Q: How does this 71-residue minibinder sit on its target, the hydrogenase maturation factor HypA from Bacillota?

Target: MHELSLMQGVVNLLRKSASENNVKRITKVLLVVGEMTMAVPDALQFAFESFKEEELFRDAVLEIRMEPVRGECRDCHRSFDIKDFVFLCPFCSGPNVKVASGRDLYIDYYEGD

Starting binder: NLADALRHLRVRFTIRNDRGTPKKVLINPLANGRVDAEIRDLRGRLVMRRDFPASETARVTRAMIAEVKAQ

The predicted pose of the binder on its target:
């Protein structure tokens, strides 16, 4: 499952960081989810529940923030929403567009004790 | 990759000093490959701050925590 595989990666990162910082209990995770990942928030929440049997996550709340796909033209430097994953500048019609946000899934921060 | 993700991860957690007083540890990666680590009291008052290369995070943060726990 796409979302379960993504969540396994998130949980592995959290375990490593919590171990390194001697954090015994995670209470909040803020996950930023780019629209290009095609991940469904409810499916991510469902996947996270399967890890809550582990003491580290038992009391954890997963908060998800969806991040839209935005581009920046490398020629004219304008920023714009990338609709339907069409990577063309709407101002100069060129293909020289970088993805400024919305590509990746990452943890913004976690809290614990 | 995992190591790269860890270098950008912001971490917030509570510790207690030897008197049982809670302090909040905040580890904030910076864009230039450095880390800003802070220890604050519950009112948000700064107790200690260090800026260091990301490769030193474990060593420096453990030293900061040990110092604050002894206060």
């Amino acid at each position: 499952m796409h979302e379960l595989s993504l969540m396994q990666g998130v949980v592995n990162l959290l375990r490593k960081s919590a171990s390194e910082n001697n954090v015994k209990r995670i209470t909040k995770v803020l996950l930023v989810v780019g629209e290009m990942t095609m991940a469904v928030p409810d499916a991510l929440q469902f996947a996270f529940e399967s890890f809550k049997e582990e003491e580290l996550f038992r009391d954890a709340v997963l908060e998800i923030r969806m991040e839209p796909v935005r581009g920046e033209c490398r020629d004219c430097h304008r920023s714009f929403d990338i609709k339907d994953f069409v990577f063309l500048c709407p101002f100069c019609s060129g293909p020289n567009v970088k993805v400024a946000s919305g590509r990746d899934l990452y943890i913004d921060y976690y809290e614990g004790d | 990759n995992l190591a790269d993700a860890l270098r950008h991860l912001r971490v917030r957690f509570t510790i207690r000093n030897d008197r049982g007083t809670p302090k909040k540890v905040l580890i904030n990666p910076l864009a230039n490959g450095r880390v800003d680590a802070e220890i604050r009291d519950l009112r948000g008052r700064l107790v200690m701050r260090r800026d260091f290369p990301a490769s030193e995070t474990a060593r420096v943060t453990r030293a900061m925590i040990a110092e604050v726990k002894a206060q």

A: Its first strand, from R10 to T14, pairs with the target's strand through backbone hydrogen bonds to D108, Y110 and G112. Its first helix lies against the target helix bearing L13, K16 and S17, and L9 sits in the connecting loop. All structures and outcomes here are computed, not measured.

Q: The binder's helical L6 touches target L13, K16 and S17. Does L6W send binding up, down, or leave it flat?

A: Down, as predicted. Tryptophan keeps those neighbors and reaches E20, but its bulk may fit poorly between the helices.

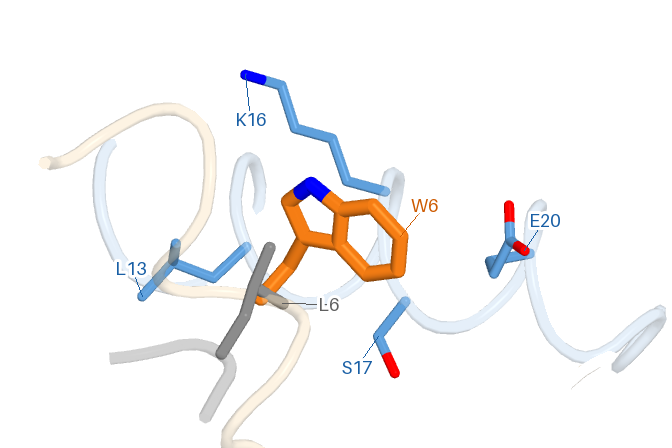
L6W beside target L13, K16, S17 and E20, with the old side chain gray, the new one orange and target residues blue. Each close-up shows one of several predicted models, with close polar atoms joined by dashes; the text follows the consensus of the predictions, so the two can differ.

Q: Does L6F, replacing the same leucine, strengthen, weaken or preserve binding?

A: Weakens, by this estimate. Phenylalanine keeps target L13 but trades K16 and S17 for V10 and I107. Both aromatics seem to suit the spot less than leucine.

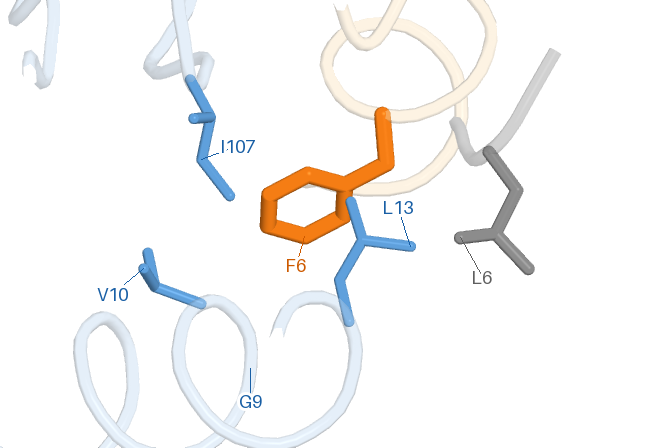
L6F near target G9, V10, L13 and I107, with the old binder overlaid on the new pose.

Q: V25, in the binder's second strand, has no consistent target contact. Does V25L improve, impair or maintain binding?

A: It likely impairs it greatly. No reliable pose emerges. Contacts don't explain this, though valine's preference for strands may support the binder's fold.

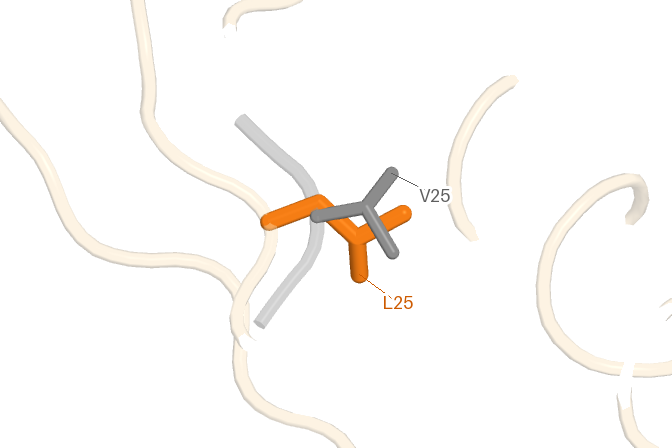
V25L, with no target residue near enough to draw.

Q: The binder's F13, in the pairing strand, touches target N21, V23 and G112. Up, down or flat for F13R?

A: Predicted binding goes up, making this the current lead. Arginine stays against V23 and hydrogen-bonds to the backbone of N21, which phenylalanine's side chain cannot do. That probably suits this partly polar edge. Binder R10 also gains a hydrogen bond to the D108 backbone.

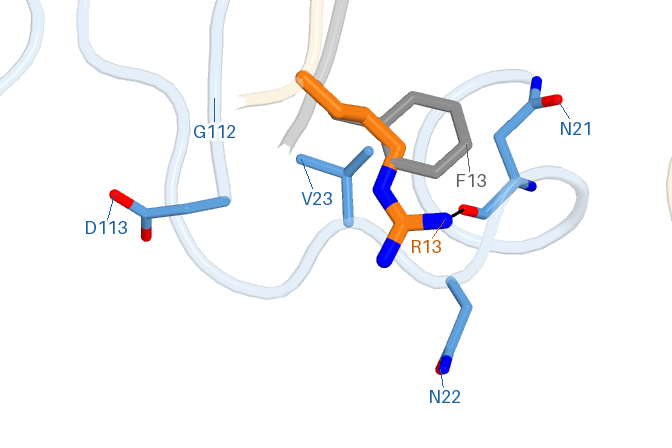
F13R among target N21, N22, V23, G112 and D113.

Q: Binder R10 forms a salt bridge with target D108, touches Y109 and pairs with Y110, while R13 meets N21 and V23. What is your estimate for R10A+R13H?

A: Much weaker predicted binding. Alanine loses the salt bridge and hydrogen bond to D108. Histidine touches V23 and G112 but loses the N21 bond. Either loss could matter.

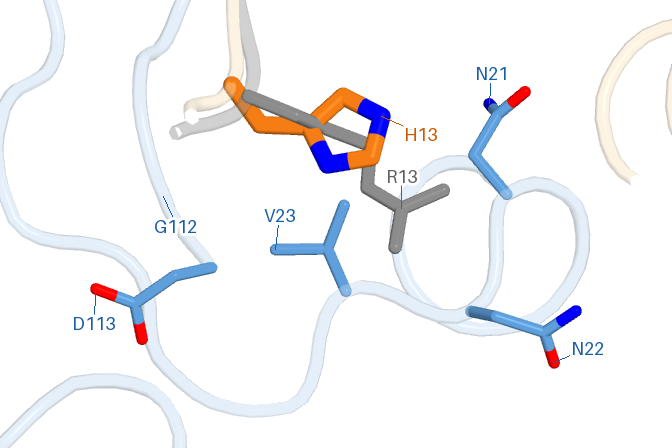
The R13H change beside target N21, N22, V23, G112 and D113.

Q: Binder R12 lies against target Y109 and E111, its backbone paired with Y110 and G112. Does R12Y improve, impair or maintain binding?

A: Likely impairs. Tyrosine keeps these contacts, though binder R10 loses its hydrogen bond to the D108 backbone. A positive charge may be preferable beside acidic E111.

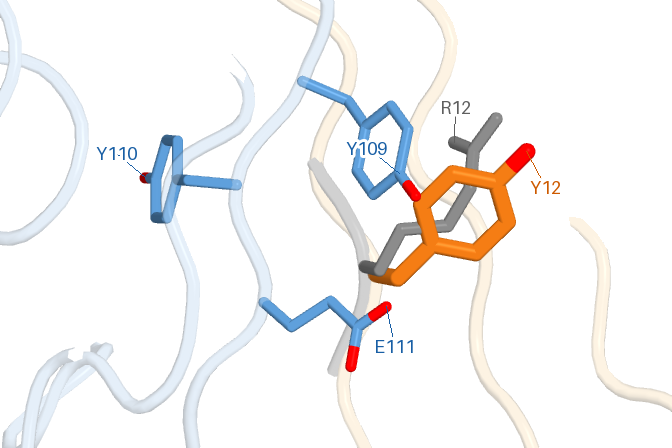
R12Y beside target Y109, Y110 and E111.

Q: Binder V11, in the same strand, rests against target Y110. Which way does V11Y move binding?

A: Sharply down in the prediction. Tyrosine keeps Y110 and hydrogen-bonds to N21, but binder R13 leaves V23 and T14 loses its backbone bond to G112. The large ring may pry the strand's end away.

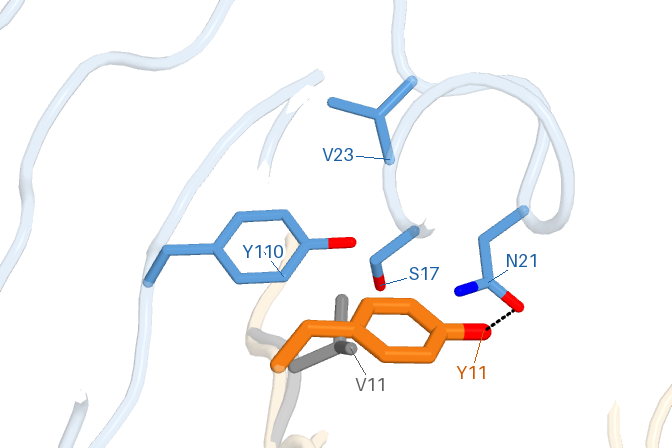
V11Y near target S17, N21, V23 and Y110.

Q: The binder's loop residue L9 touches target I107 and Y110, and K24 in its second strand grazes E111. Does L9R+K24G strengthen, weaken or preserve binding?

A: Weakens it greatly, by this estimate, and the binder cannot be placed with confidence. Charge in a hydrophobic spot or a flexible glycine in a strand could be responsible.

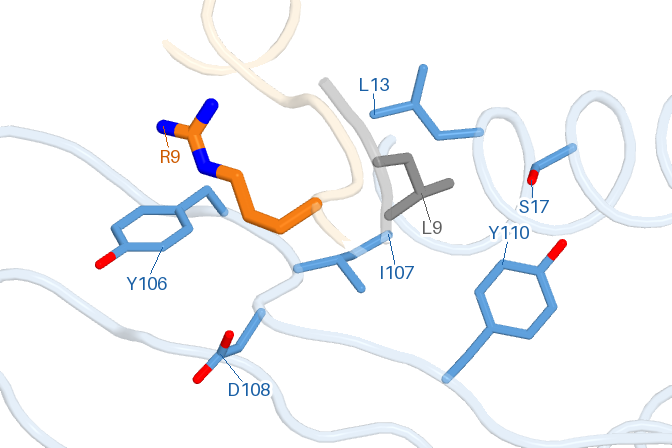
The L9R change near target L13, S17, Y106, I107, D108 and Y110.

Q: A5, in the binder's first helix, touches target L13. What would you expect of A5N?

A: It likely improves binding, and joins F13R in the current lead. Asparagine keeps L13, reaches Y106 and I107, and hydrogen-bonds to the I107 backbone. Binder L2 gains target G9, V10 and L105, although R10 loses its hydrogen bond to the D108 backbone. The amide seems to anchor the helix to the target's strand.

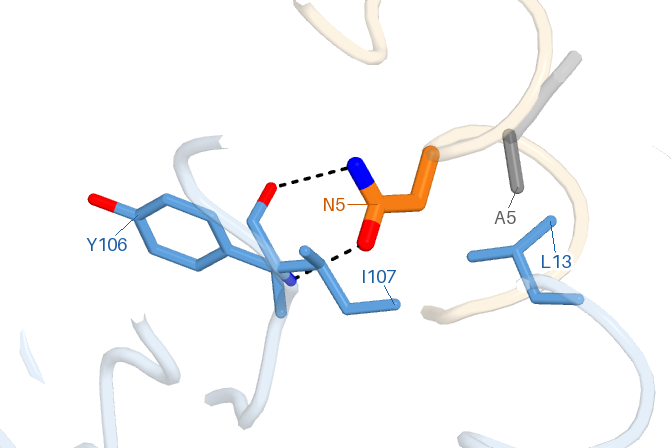
A5N beside target L13, Y106 and I107.

Q: Binder V11 still contacts target Y110. Up, down or flat for V11P?

A: Down, computationally. Proline adds N21, and new contacts elsewhere include a salt bridge from binder K24 to E111. But binder N5 loses L13 and I107, hydrogen bond included. Proline's rigid backbone may shift the helix off its anchor.

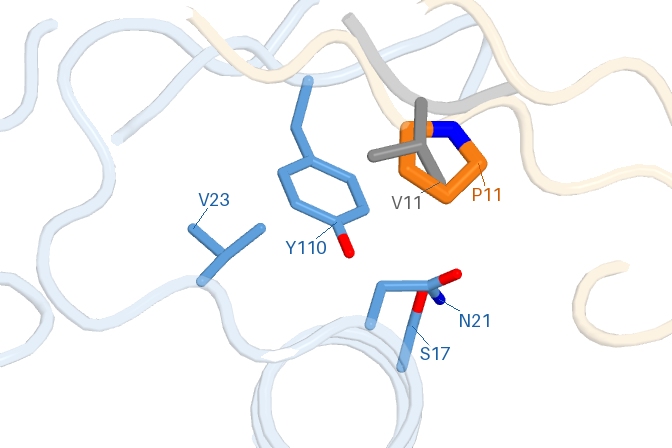
V11P near target S17, N21, V23 and Y110.

Q: Binder L9 now touches target L13, I107 and Y110. Does L9S strengthen, weaken or preserve binding?

A: The estimate is far weaker. Serine retains only I107, while binder L2 loses G9 and V10, and N5 loses L13. A small polar side chain probably leaves this hydrophobic patch underfilled, loosening the helix.

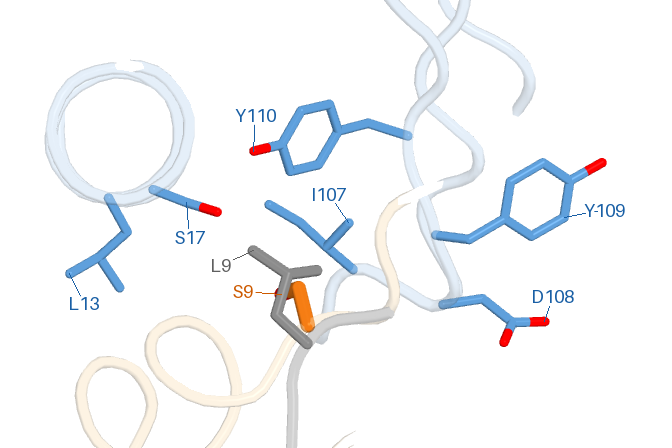
L9S near target L13, S17, I107, D108, Y109 and Y110.

Q: Binder R10 has its salt bridge to target D108 and contacts with Y109 and Y110. Does R10S improve, impair or maintain binding?

A: Likely impairs. Serine keeps Y109 and the Y110 pairing but loses the salt bridge, and the binder's helix sheds contacts at N5 and L6. As with the alanine-containing mutant, the missing charge is a plausible cause.

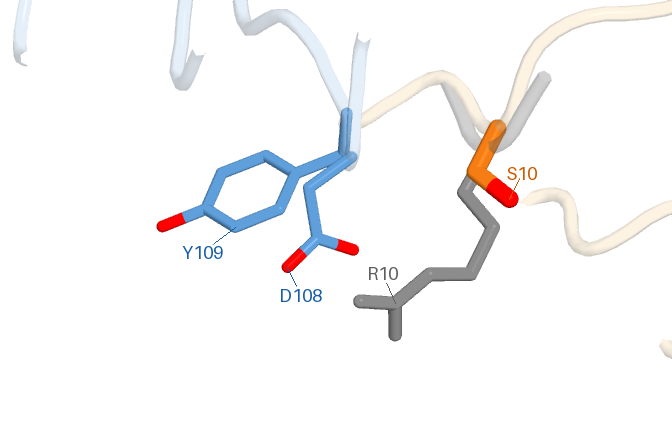
R10S beside target D108 and Y109.

Q: Which way does binding go with L9W, replacing the leucine against target L13, I107 and Y110?

A: Far down, by prediction, with no dependable pose. Tryptophan may be too large. Given the serine result, this site seems to need both the right size and a hydrophobic surface.

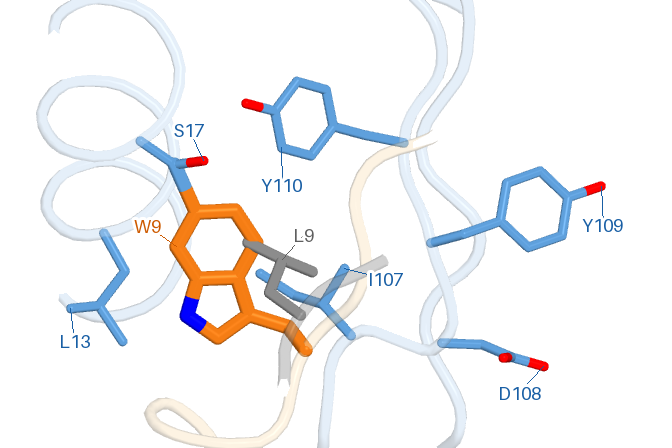
L9W near target L13, S17, I107, D108, Y109 and Y110.

Q: Binder R10 meets target D108, Y109 and Y110, and I27 in the second strand just brushes N21. What is your estimate for R10K+I27L?

A: It strengthens binding, by this estimate, and both changes enter the current lead. Lysine keeps those contacts, including the salt bridge, and adds backbone pairing with D108. L27 remains marginal at N21. Tighter strand pairing may help, but neither change can be credited alone.

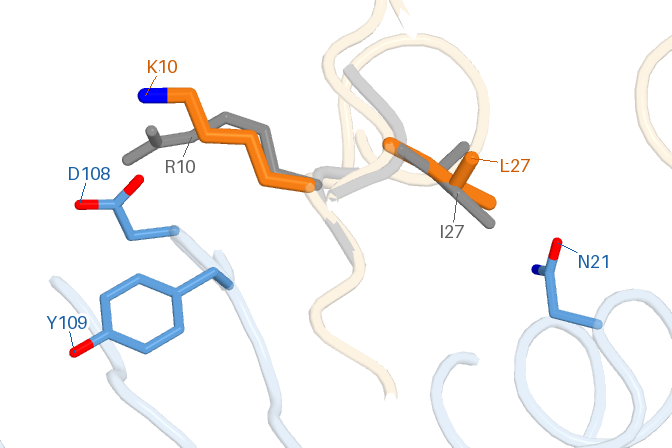
R10K+I27L with target N21, D108 and Y109.

Q: In this background, does V11P, replacing the valine against target Y110, improve, impair or maintain binding?

A: Likely impairs, again. Proline touches N21 and Y110, and binder R12 gains a Y110 contact. These contacts don't explain the drop, though proline generally fits strands poorly.

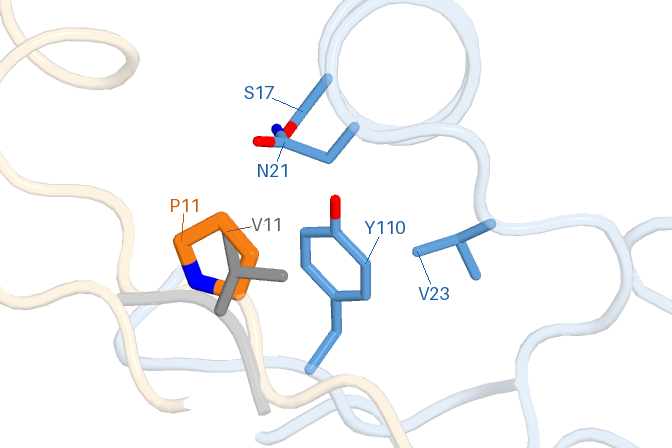
V11P beside target S17, N21, V23 and Y110.

Q: Binder K10 engages target D108, Y109 and Y110, while R13 bonds to N21 and touches N22 and V23. Up, down or flat for K10R+R13F?

A: Predicted binding goes down. Arginine reproduces lysine's contacts, whereas phenylalanine touches V23 and G112 and loses N22 and the N21 bond. That loss is the likelier cause, consistent with F13R alone, though the changes come together here.

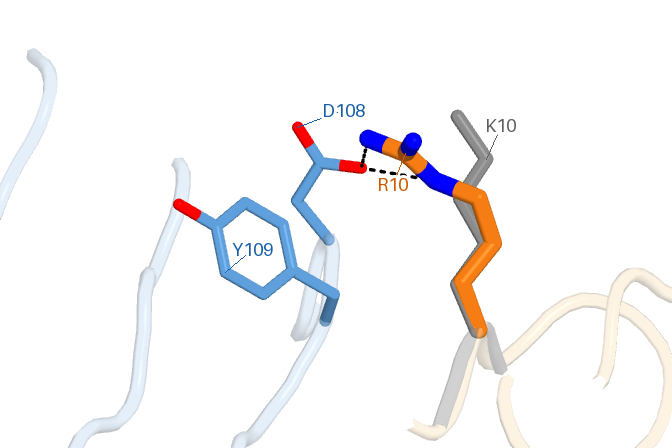
The K10R change beside target D108 and Y109.

Q: Which design comes out best overall?

A: The one carrying A5N+R10K+F13R+I27L, with a confidently modelled interface and far better predicted binding than the start.

Final binder: NLADNLRHLKVRRTIRNDRGTPKKVLLNPLANGRVDAEIRDLRGRLVMRRDFPASETARVTRAMIAEVKAQ

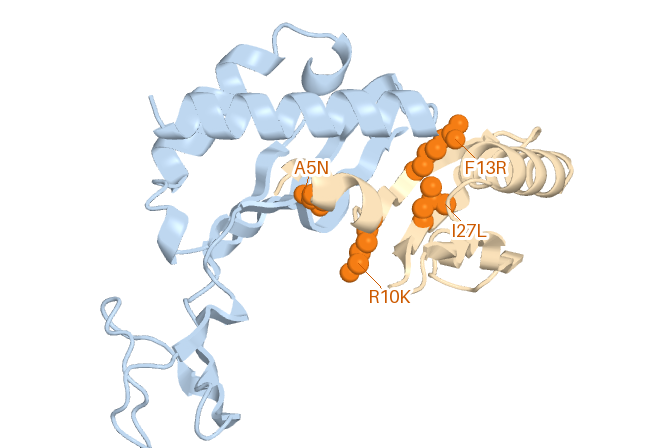
The final complex, with the target pale blue, the binder pale orange and side chains that differ from the start as orange spheres.

Q: What does this target want from a binder?

A: The predictions favor a strand at binder positions 10 to 14 that pairs with target D108, Y110 and G112. Along it, they favor a positive side chain at 10 for D108, compact valine at 11 against Y110, arginine at 12 beside E111, and arginine at 13 to reach the N21 backbone.

Alongside that strand, they favor leucine at 9 against target L13, I107 and Y110, leucine at 6 against the target helix, and asparagine at 5 bonding to the I107 backbone, with L2 extending the hydrophobic contact.

They disfavor aromatics at 6, serine or tryptophan at 9, losing the charge at 10, tyrosine or proline at 11, tyrosine at 12, and leucine for V25, even though it lies off the interface. An added contact appears to be worth little if it disturbs the strand pairing or the helix anchor.